# Side-chain choices in a minibinder for ribonuclease VapC

The target was an archaeal VapC, a member of a ribonuclease family known from toxin–antitoxin systems. Its site was a largely helical surface, where a patch of leucine, valine and isoleucine side chains lay among charged residues.

Target sequence: MASRYLLDASALYPLVLRLRENILAYTGLFAALDLTVYEVGNVIWKEYRRGRVRDPLVVARLFQEILGNVQVLRLQAHLREVVELATSENLTFYDASYLYAARAHGMKLVTEDNDLQRFPESISIEQLLRELELQV

Starting binder, 73 residues: GKIRVPLTFDPKNKETIIPTPEQYQRIIDFQRKFAYTVLGIDPDIELTDLDLKKIMDDFFNKFFPTDEDLENQ

Predicted structure:
Amino acid sequence: MASRYLLDASALYPLVLRLRENILAYTGLFAALDLTVYEVGNVIWKEYRRGRVRDPLVVARLFQEILGNVQVLRLQAHLREVVELATSENLTFYDASYLYAARAHGMKLVTEDNDLQRFPESISIEQLLRELELQV
Amino acid sequence: GKIRVPLTFDPKNKETIIPTPEQYQRIIDFQRKFAYTVLGIDPDIELTDLDLKKIMDDFFNKFFPTDEDLENQ
């Protein structure tokens, strides 16, 4: 089964906390960007600085193992197209990267970012969980 | 005998999702790999499916404390 859902970090991090290891039941349906790895790393670092993550290295290994089970997409040849999308839709380049990738691959974008939720490709974590229940 | 553990994602909803055998096995394989390679459990110790579930629950509770847990530290 091909990946159907592109996750940004705003979706991936809380989804892992909600599903814990059960997320592995669905990782064959998920994709992420190279960018997502950097964003998750930054979330772990911030949560460590805030005292919400006691051992950032073990938490990083958890996410590293989970990300090893999802398709990782690359946008290296599409800089111009992503910049065009960002400027035309008034998005940051990072948000436009997710929207561009979702459109190019026919995926739904799972995000909690308000700037991205206005697009028809976007769904929330709540909607994702509802859709996964229907697929079981 | 293939007993499948429900996948419960929202305790308020109370609906359960039964994993396929393939989904269940992916979860167990991940739990075993994580226990032995990340958590450093002795690979000569045989771990049952129930052992693995408890290990993962203890891991998540220990490394992702709630806001309430942080206030008590």
């Amino acid at each position: 089964m091909a990946s159907r859902y592109l996750l940004d970090a705003s979706a991936l991090y809380p989804l892992v906390l909600r599903l814990r290891e059960n997320i592995l039941a669905y990782t064959g349906l998920f994709a992420a960007l190279d960018l997502t790895v950097y964003e998750v790393g930054n979330v772990i670092w911030k949560e460590y600085r805030r005292g919400r993550v006691r051992d950032p290295l073990v938490v990083a290994r958890l996410f590293q193992e989970i990300l090893g089970n999802v398709q990782v997409l690359r946008l290296q040849a599409h800089l111009r197209e992503v910049v065009e999308l960002a400027t035309s839709e008034n998005l940051t380049f990072y948000d436009a990267s997710y929207l561009y990738a979702a459109r190019a691959h026919g995926m739904k974008l799972v995000t909690e970012d308000n700037d991205l939720q206005r697009f028809p490709e976007s769904i929330s974590i709540e909607q994702l969980l509802r859709e996964l229940e229907l697929q079981v | 005998g293939k007993i499948r553990v429900p996948l419960t994602f929202d305790p308020k909803n109370k609906e359960t999702i039964i994993p396929t055998p393939e989904q269940y096995q992916r979860i167990i394989d991940f739990q075993r790999k994580f226990a032995y390679t990340v958590l450093g459990i002795d690979p000569d110790i045989e771990l049952t499916d129930l052992d693995l579930k408890k290990i993962m629950d203890d891991f998540f509770n220990k490394f992702f404390p709630t806001d309430e847990d942080l206030e008590n530290q």

All structures and effects on binding came from a prediction model and are plausible estimates rather than measurements.

In the starting design, two binder helices lay against the site. Binder F30, F34, F59, F60 and F64 gathered around target L62, while binder K33 and D57 formed salt bridges with target E65 and R20, respectively. Each round introduced one or more mutations into the best binder so far, called the parent, and compared the variant with it.

## Round 1: T16→S

The mutation T16→S, in the binder's second strand, was predicted to be damaging. Neither threonine nor serine made a steady contact with the target, although the binder shifted its position. Serine lacks the branching that suits threonine to a strand, which may have mattered, but the contacts offered no explanation. The starting design remained the parent.

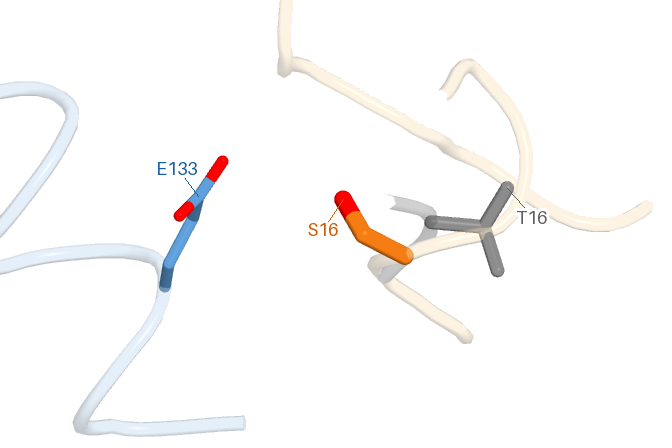
Binder T16→S near target E133, with the old side chain in gray, the new one in orange and the target in blue. The close-ups each come from a single predicted structure, whose polar contacts are dashed; the text goes by what most predictions agree on, which may be fewer bonds.

## Round 2: K33→H

With K33→H in its first helix, the design was more likely to bind, by the model. Lysine had formed a salt bridge with target E65, whereas histidine hydrogen-bonded to that glutamate and rested against it. A compact ring may have served better than a long, flexible chain, which loses more freedom when held in place. The variant became the parent.

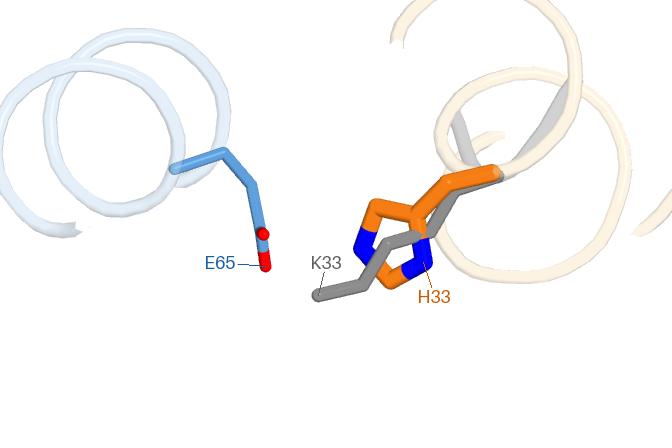
Binder K33→H beside target E65.

## Round 3: I18→G

The model judged I18→G, in the second strand, to be damaging. Isoleucine had only grazed target V136, and glycine made no lasting contact. The binder moved, bringing its I3 against target R18 and L129 while parting its F9 from target R20 and its I17 from target N22. Glycine's flexibility probably loosened the strand, with effects beyond the mutated position. The parent was kept.

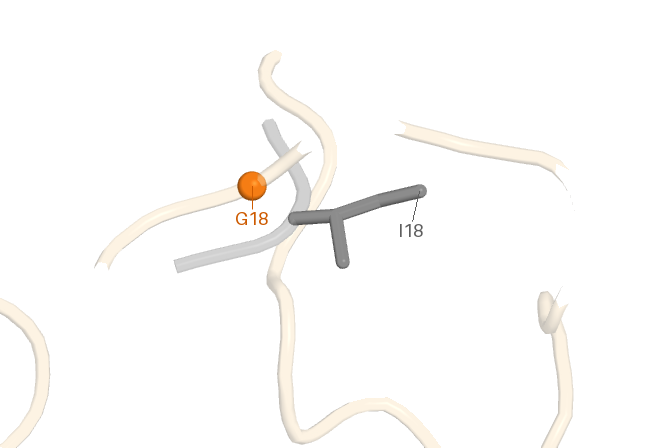
Binder I18→G, with no target residue near enough to be drawn.

## Round 4: D57→Y

D57→Y, in the second helix, was predicted to be severely damaging. Aspartate had formed a salt bridge with target R20, despite lying near the like charge of target E21. With tyrosine, the model could not place the binder reliably, so no new contacts could be read. Loss of the charge pair, the bulk of the ring or both could have been responsible. Binder D57 was retained.

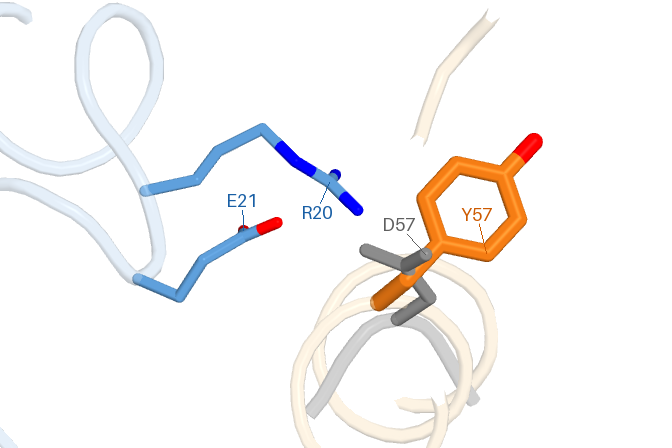
Binder D57→Y with target R20 and E21.

## Round 5: T16→S + P19→I

Together, the second-strand mutations T16→S + P19→I made the design far more likely to bind, by the model. Neither position had previously held a steady contact. Now the backbone of binder S16 hydrogen-bonded to that of target Q135, and binder I19 lay against target A25 and Y26. The binder also shifted: its L7 met target L19 and N22, with a backbone hydrogen bond to the latter. Binder F9 left target R20, and binder D57 was no longer close to target E21.

Isoleucine offers a branched hydrophobic side chain and a backbone better suited to a strand than proline's. Since T16→S alone had been damaging in round 1, the gain probably required I19, though whether serine helped in its company was unresolved. Both mutations were carried forward.

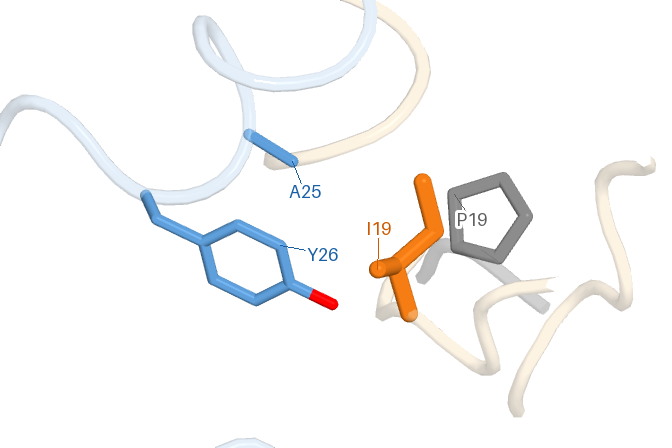
Binder P19→I with target A25 and Y26.

## Round 6: Q31→S

Shortening a first-helix side chain with Q31→S was predicted to be advantageous. Glutamine had lain against target E21 and hydrogen-bonded to it, while serine scarcely reached it. However, binder I27 now touched that glutamate, and binder K53 gained a salt bridge to it and a hydrogen bond to target N22. The smaller residue appeared to leave room for better partners. This variant became the parent.

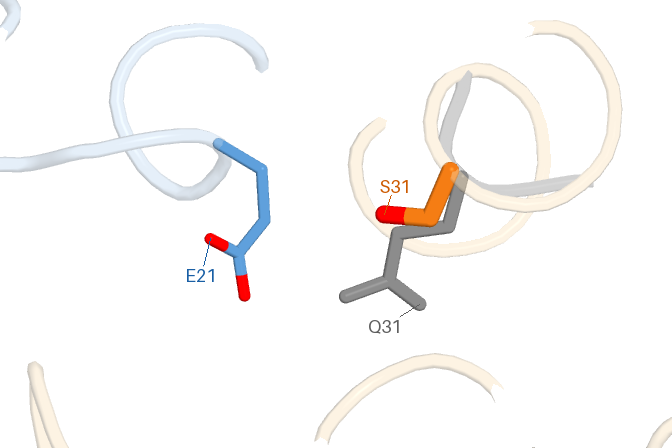
Binder Q31→S next to target E21.

## Round 7: I27→V + V38→I

The pair I27→V + V38→I, both in the first helix, was predicted to be tolerated, with no clear gain. Valine at binder position 27 reached the same target residues as isoleucine: E21, N22, L24 and A25. Binder position 38 still leaned on target R61, although binder L7 lost its backbone hydrogen bond to target N22. These similar, branched side chains seemed interchangeable, at least in this combination. The parent stood.

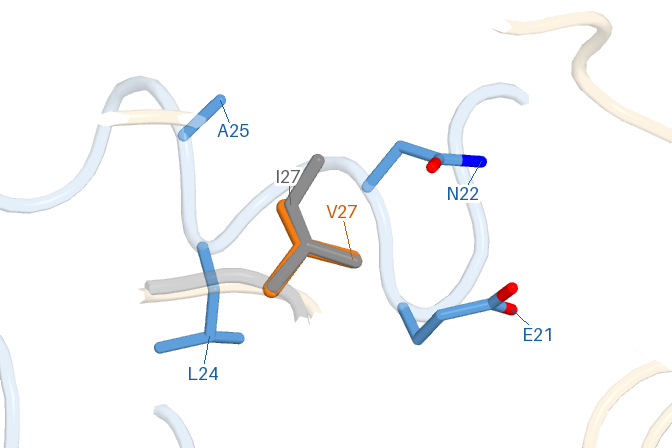
Binder I27→V among target E21, N22, L24 and A25.

## Round 8: F60→Q

By the model, F60→Q in the second helix left the design less likely to bind. Phenylalanine had contacted target V16, R20 and L62. Glutamine kept only R20 of these and added a hydrogen bond to the backbone of target L17.

Elsewhere, binder L7 gained a backbone hydrogen bond to target R20, but binder N61 lost its hydrogen bond to that arginine. Binder I27 and F30 also came away from target L24 and I66, respectively. New polar bonds apparently could not replace an aromatic ring on the hydrophobic patch, and the mutation was dropped.

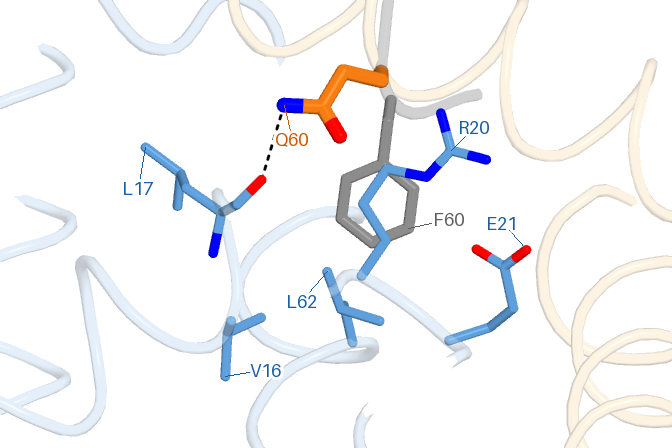
Binder F60→Q with target V16, L17, R20, E21 and L62.

## Round 9: L7→E + F63→Y

Combining L7→E + F63→Y, in a loop and the second helix, was predicted to be damaging. Glutamate preserved the backbone hydrogen bond to target N22 but lost leucine's packing against target L19, N22 and L134. Tyrosine kept phenylalanine's contact with target D55 and added target V58.

Among other changes, binder K2 reached target Q135 and V136, while binder E15 lost its salt bridge with target R18. Placing a charge beside two target leucines was a plausible cause of the decline, but this round alone could not separate the mutations. Neither was kept.

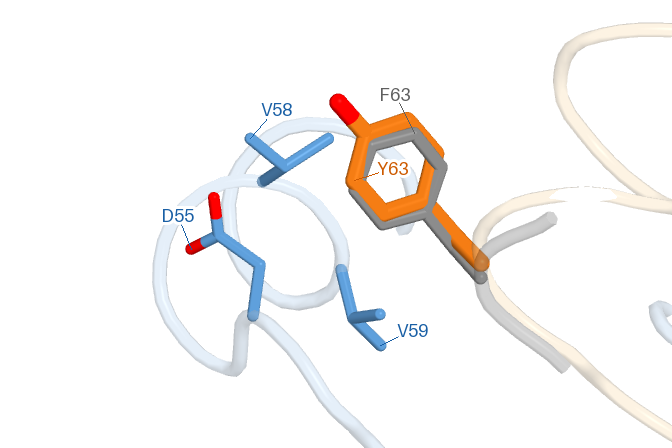
Binder F63→Y with target D55, V58 and V59.

## Round 10: F34→W

Enlarging a first-helix ring with F34→W left the design about as likely to bind, by the model. Phenylalanine had rested on target L62, and tryptophan extended to target R61 and E65 as well. Binder H33 also packed against that glutamate. Meanwhile, binder I27, F30 and F59 lost touch with target L24, I66 and L62, respectively. The larger ring seemed to gain surface at its neighbors' expense, and the parent was unchanged.

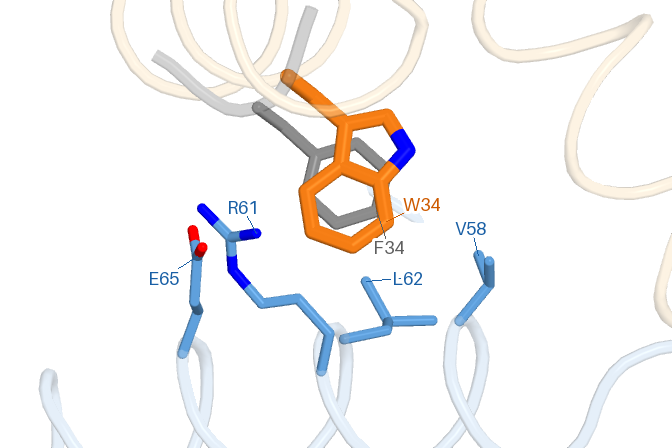
Binder F34→W with target V58, R61, L62 and E65.

## Round 11: S31→N

S31→N was predicted to be tolerated, without an advantage. Asparagine settled against target E21, which serine had only brushed. Binder F34 and V38 gained contact with target E65, and binder F60 with target E21, while binder F64 lost target V53. Asparagine, like serine, is shorter than glutamine, so either may have left enough room around target E21. Serine stayed in the parent.

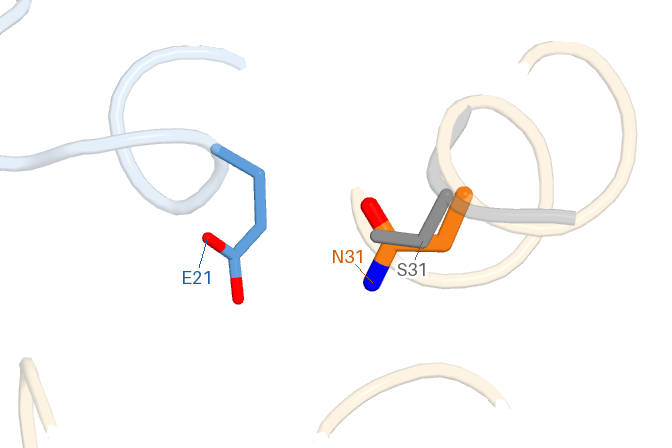
Binder S31→N beside target E21.

## Round 12: S31→K + F34→A

The double mutation S31→K + F34→A made binding far less likely, by the model. Lysine lay more fully against target E21 than serine had, but alanine lost phenylalanine's contact with target L62 and found no substitute. Binder L7 also lost its backbone hydrogen bond to target N22, and binder T8 and E15 left target R20 and L134, respectively.

A gap in the aromatic cluster was a likely cause. A long side chain at position 31 could also have contributed, however, and neither mutation was tested alone. Both were discarded.

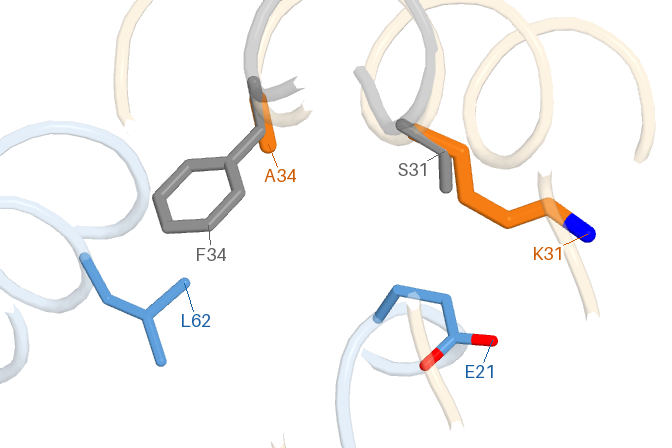
Binder S31→K + F34→A with target E21 and L62.

## Round 13: F59→L

In the second helix, F59→L was predicted to be neutral. Phenylalanine had sat against target V58 and L62, whereas leucine only skimmed them. Binder F34 picked up contacts with target V58 and R61, which may have compensated for the smaller side chain. The parent kept F59.

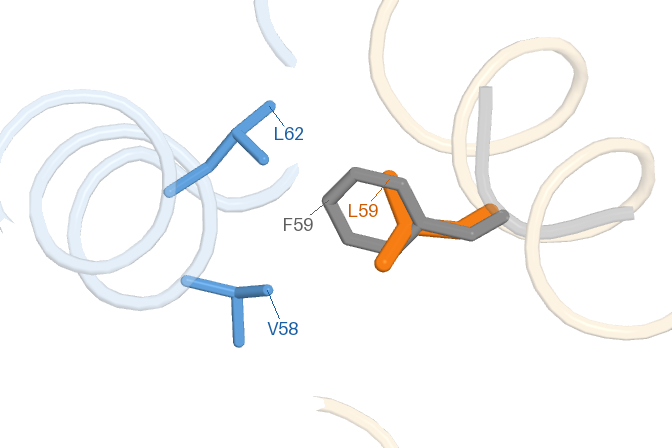
Binder F59→L with target V58 and L62.

## Round 14: Q73→N

Changing the binder's terminal residue, Q73→N, made binding neither more nor less likely, by the model. Glutamine had made only a glancing contact with target R54, and asparagine had no steady partner. Binder F64 also lost contact with target V53. The end of the chain probably contributed little with either amide, and the mutation was not adopted.

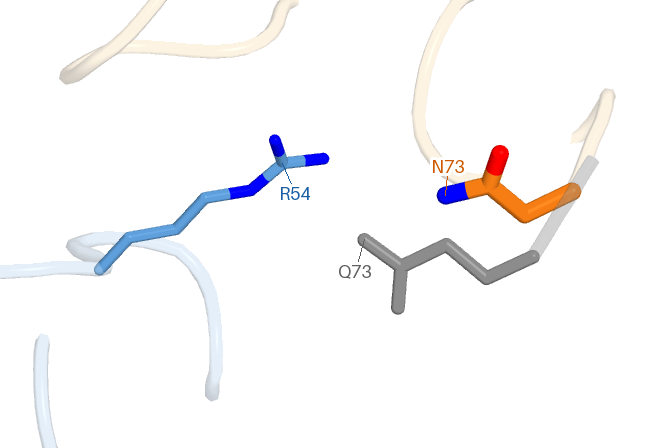
Binder Q73→N near target R54.

## Round 15: K53→R

The model found K53→R, in the second helix, to be tolerated but no better. Arginine reproduced both of lysine's interactions, the salt bridge with target E21 and the hydrogen bond to target N22. A long, positively charged hydrogen-bond donor seemed sufficient here, whatever the shape of its tip. Lysine was retained.

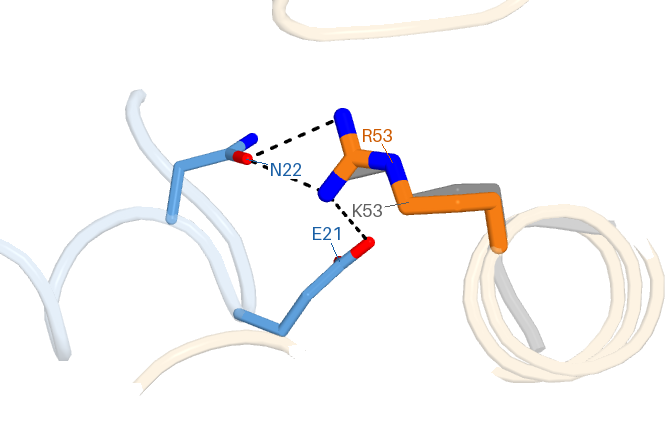
Binder K53→R with target E21 and N22.

## Round 16: F63→Y

On its own, F63→Y was predicted to be tolerated, leaving the design about level with the parent. Tyrosine again added target V58 to the existing contact with target D55, while binder P65 came away from target R54. Because round 9 had used the same parent, this result pointed to L7→E as the probable source of the damage there. The parent did not change.

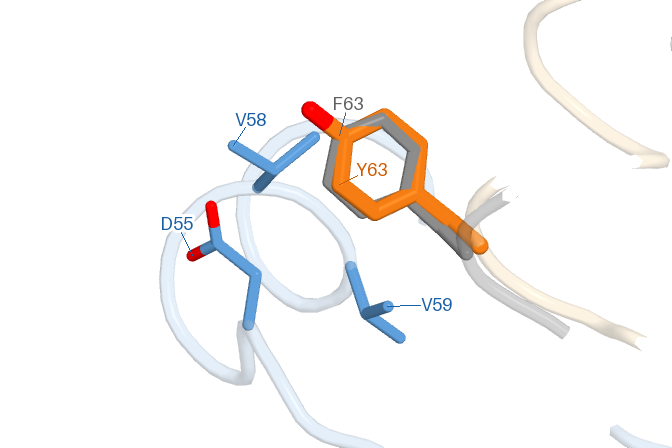
Binder F63→Y beside target D55, V58 and V59.

## Round 17: E15→R

Reversing a loop charge with E15→R was predicted to be damaging. Glutamate had formed a salt bridge with target R18 and touched target L134. Arginine lost both interactions and placed a positive charge beside that of target R18.

Binder S16 lost its backbone pairing with target Q135, and binder L7 lost its backbone hydrogen bond to target N22 and its contact with target L134. Repulsion probably unsettled this whole stretch of the binder. The mutation was rejected.

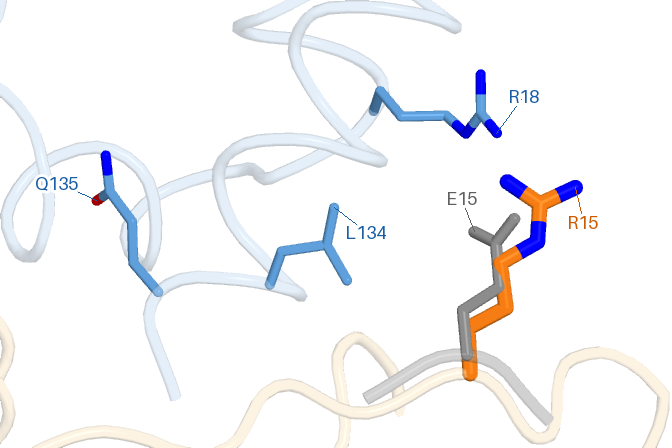
Binder E15→R with target R18, L134 and Q135.

## The resulting design

The best design overall was the parent established in round 6, carrying T16→S + P19→I + Q31→S + K33→H. By the model, it was far more likely to bind than the starting design, and its interface was predicted with confidence.

Final sequence: GKIRVPLTFDPKNKESIIITPEQYQRIIDFSRHFAYTVLGIDPDIELTDLDLKKIMDDFFNKFFPTDEDLENQ

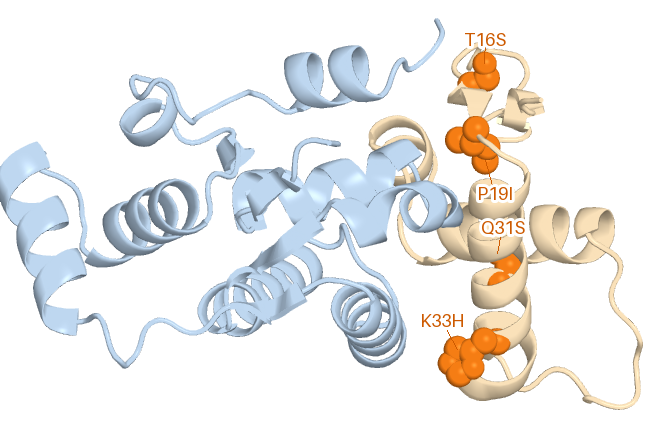
The whole final complex, with the target in pale blue, the binder in pale orange and the side chains that differ from the start as orange spheres.

## What the predictions favored

At the center, the predictions favored large hydrophobic side chains around target L62, supplied by binder F30, F34, F59, F60 and F64. Tryptophan was acceptable at position 34 and leucine at 59. Beside this cluster, the best design placed aliphatic residues at binder positions 7, 19 and 27, against target L19, N22 and L24 to Y26. Its S16, introduced with I19, paired through the backbone with target Q135.

Around these patches, the model favored complementary partners: acidic residues at binder positions 15 and 57 for target R18 and R20, lysine or arginine at 53 for target E21, and histidine over lysine at 33 for target E65. At binder position 31, serine or asparagine was preferable to glutamine.

The predictions argued against tyrosine at binder position 57, a polar replacement for the ring at 60, glycine at 18, a positive charge at 15 and serine at 16 while proline remained at 19. They also disfavored alanine at 34 combined with lysine at 31 and, by inference, glutamate at 7. Extra contacts at a mutated position were not enough to improve predicted binding, so each side chain was best judged together with what its neighbors gained or lost.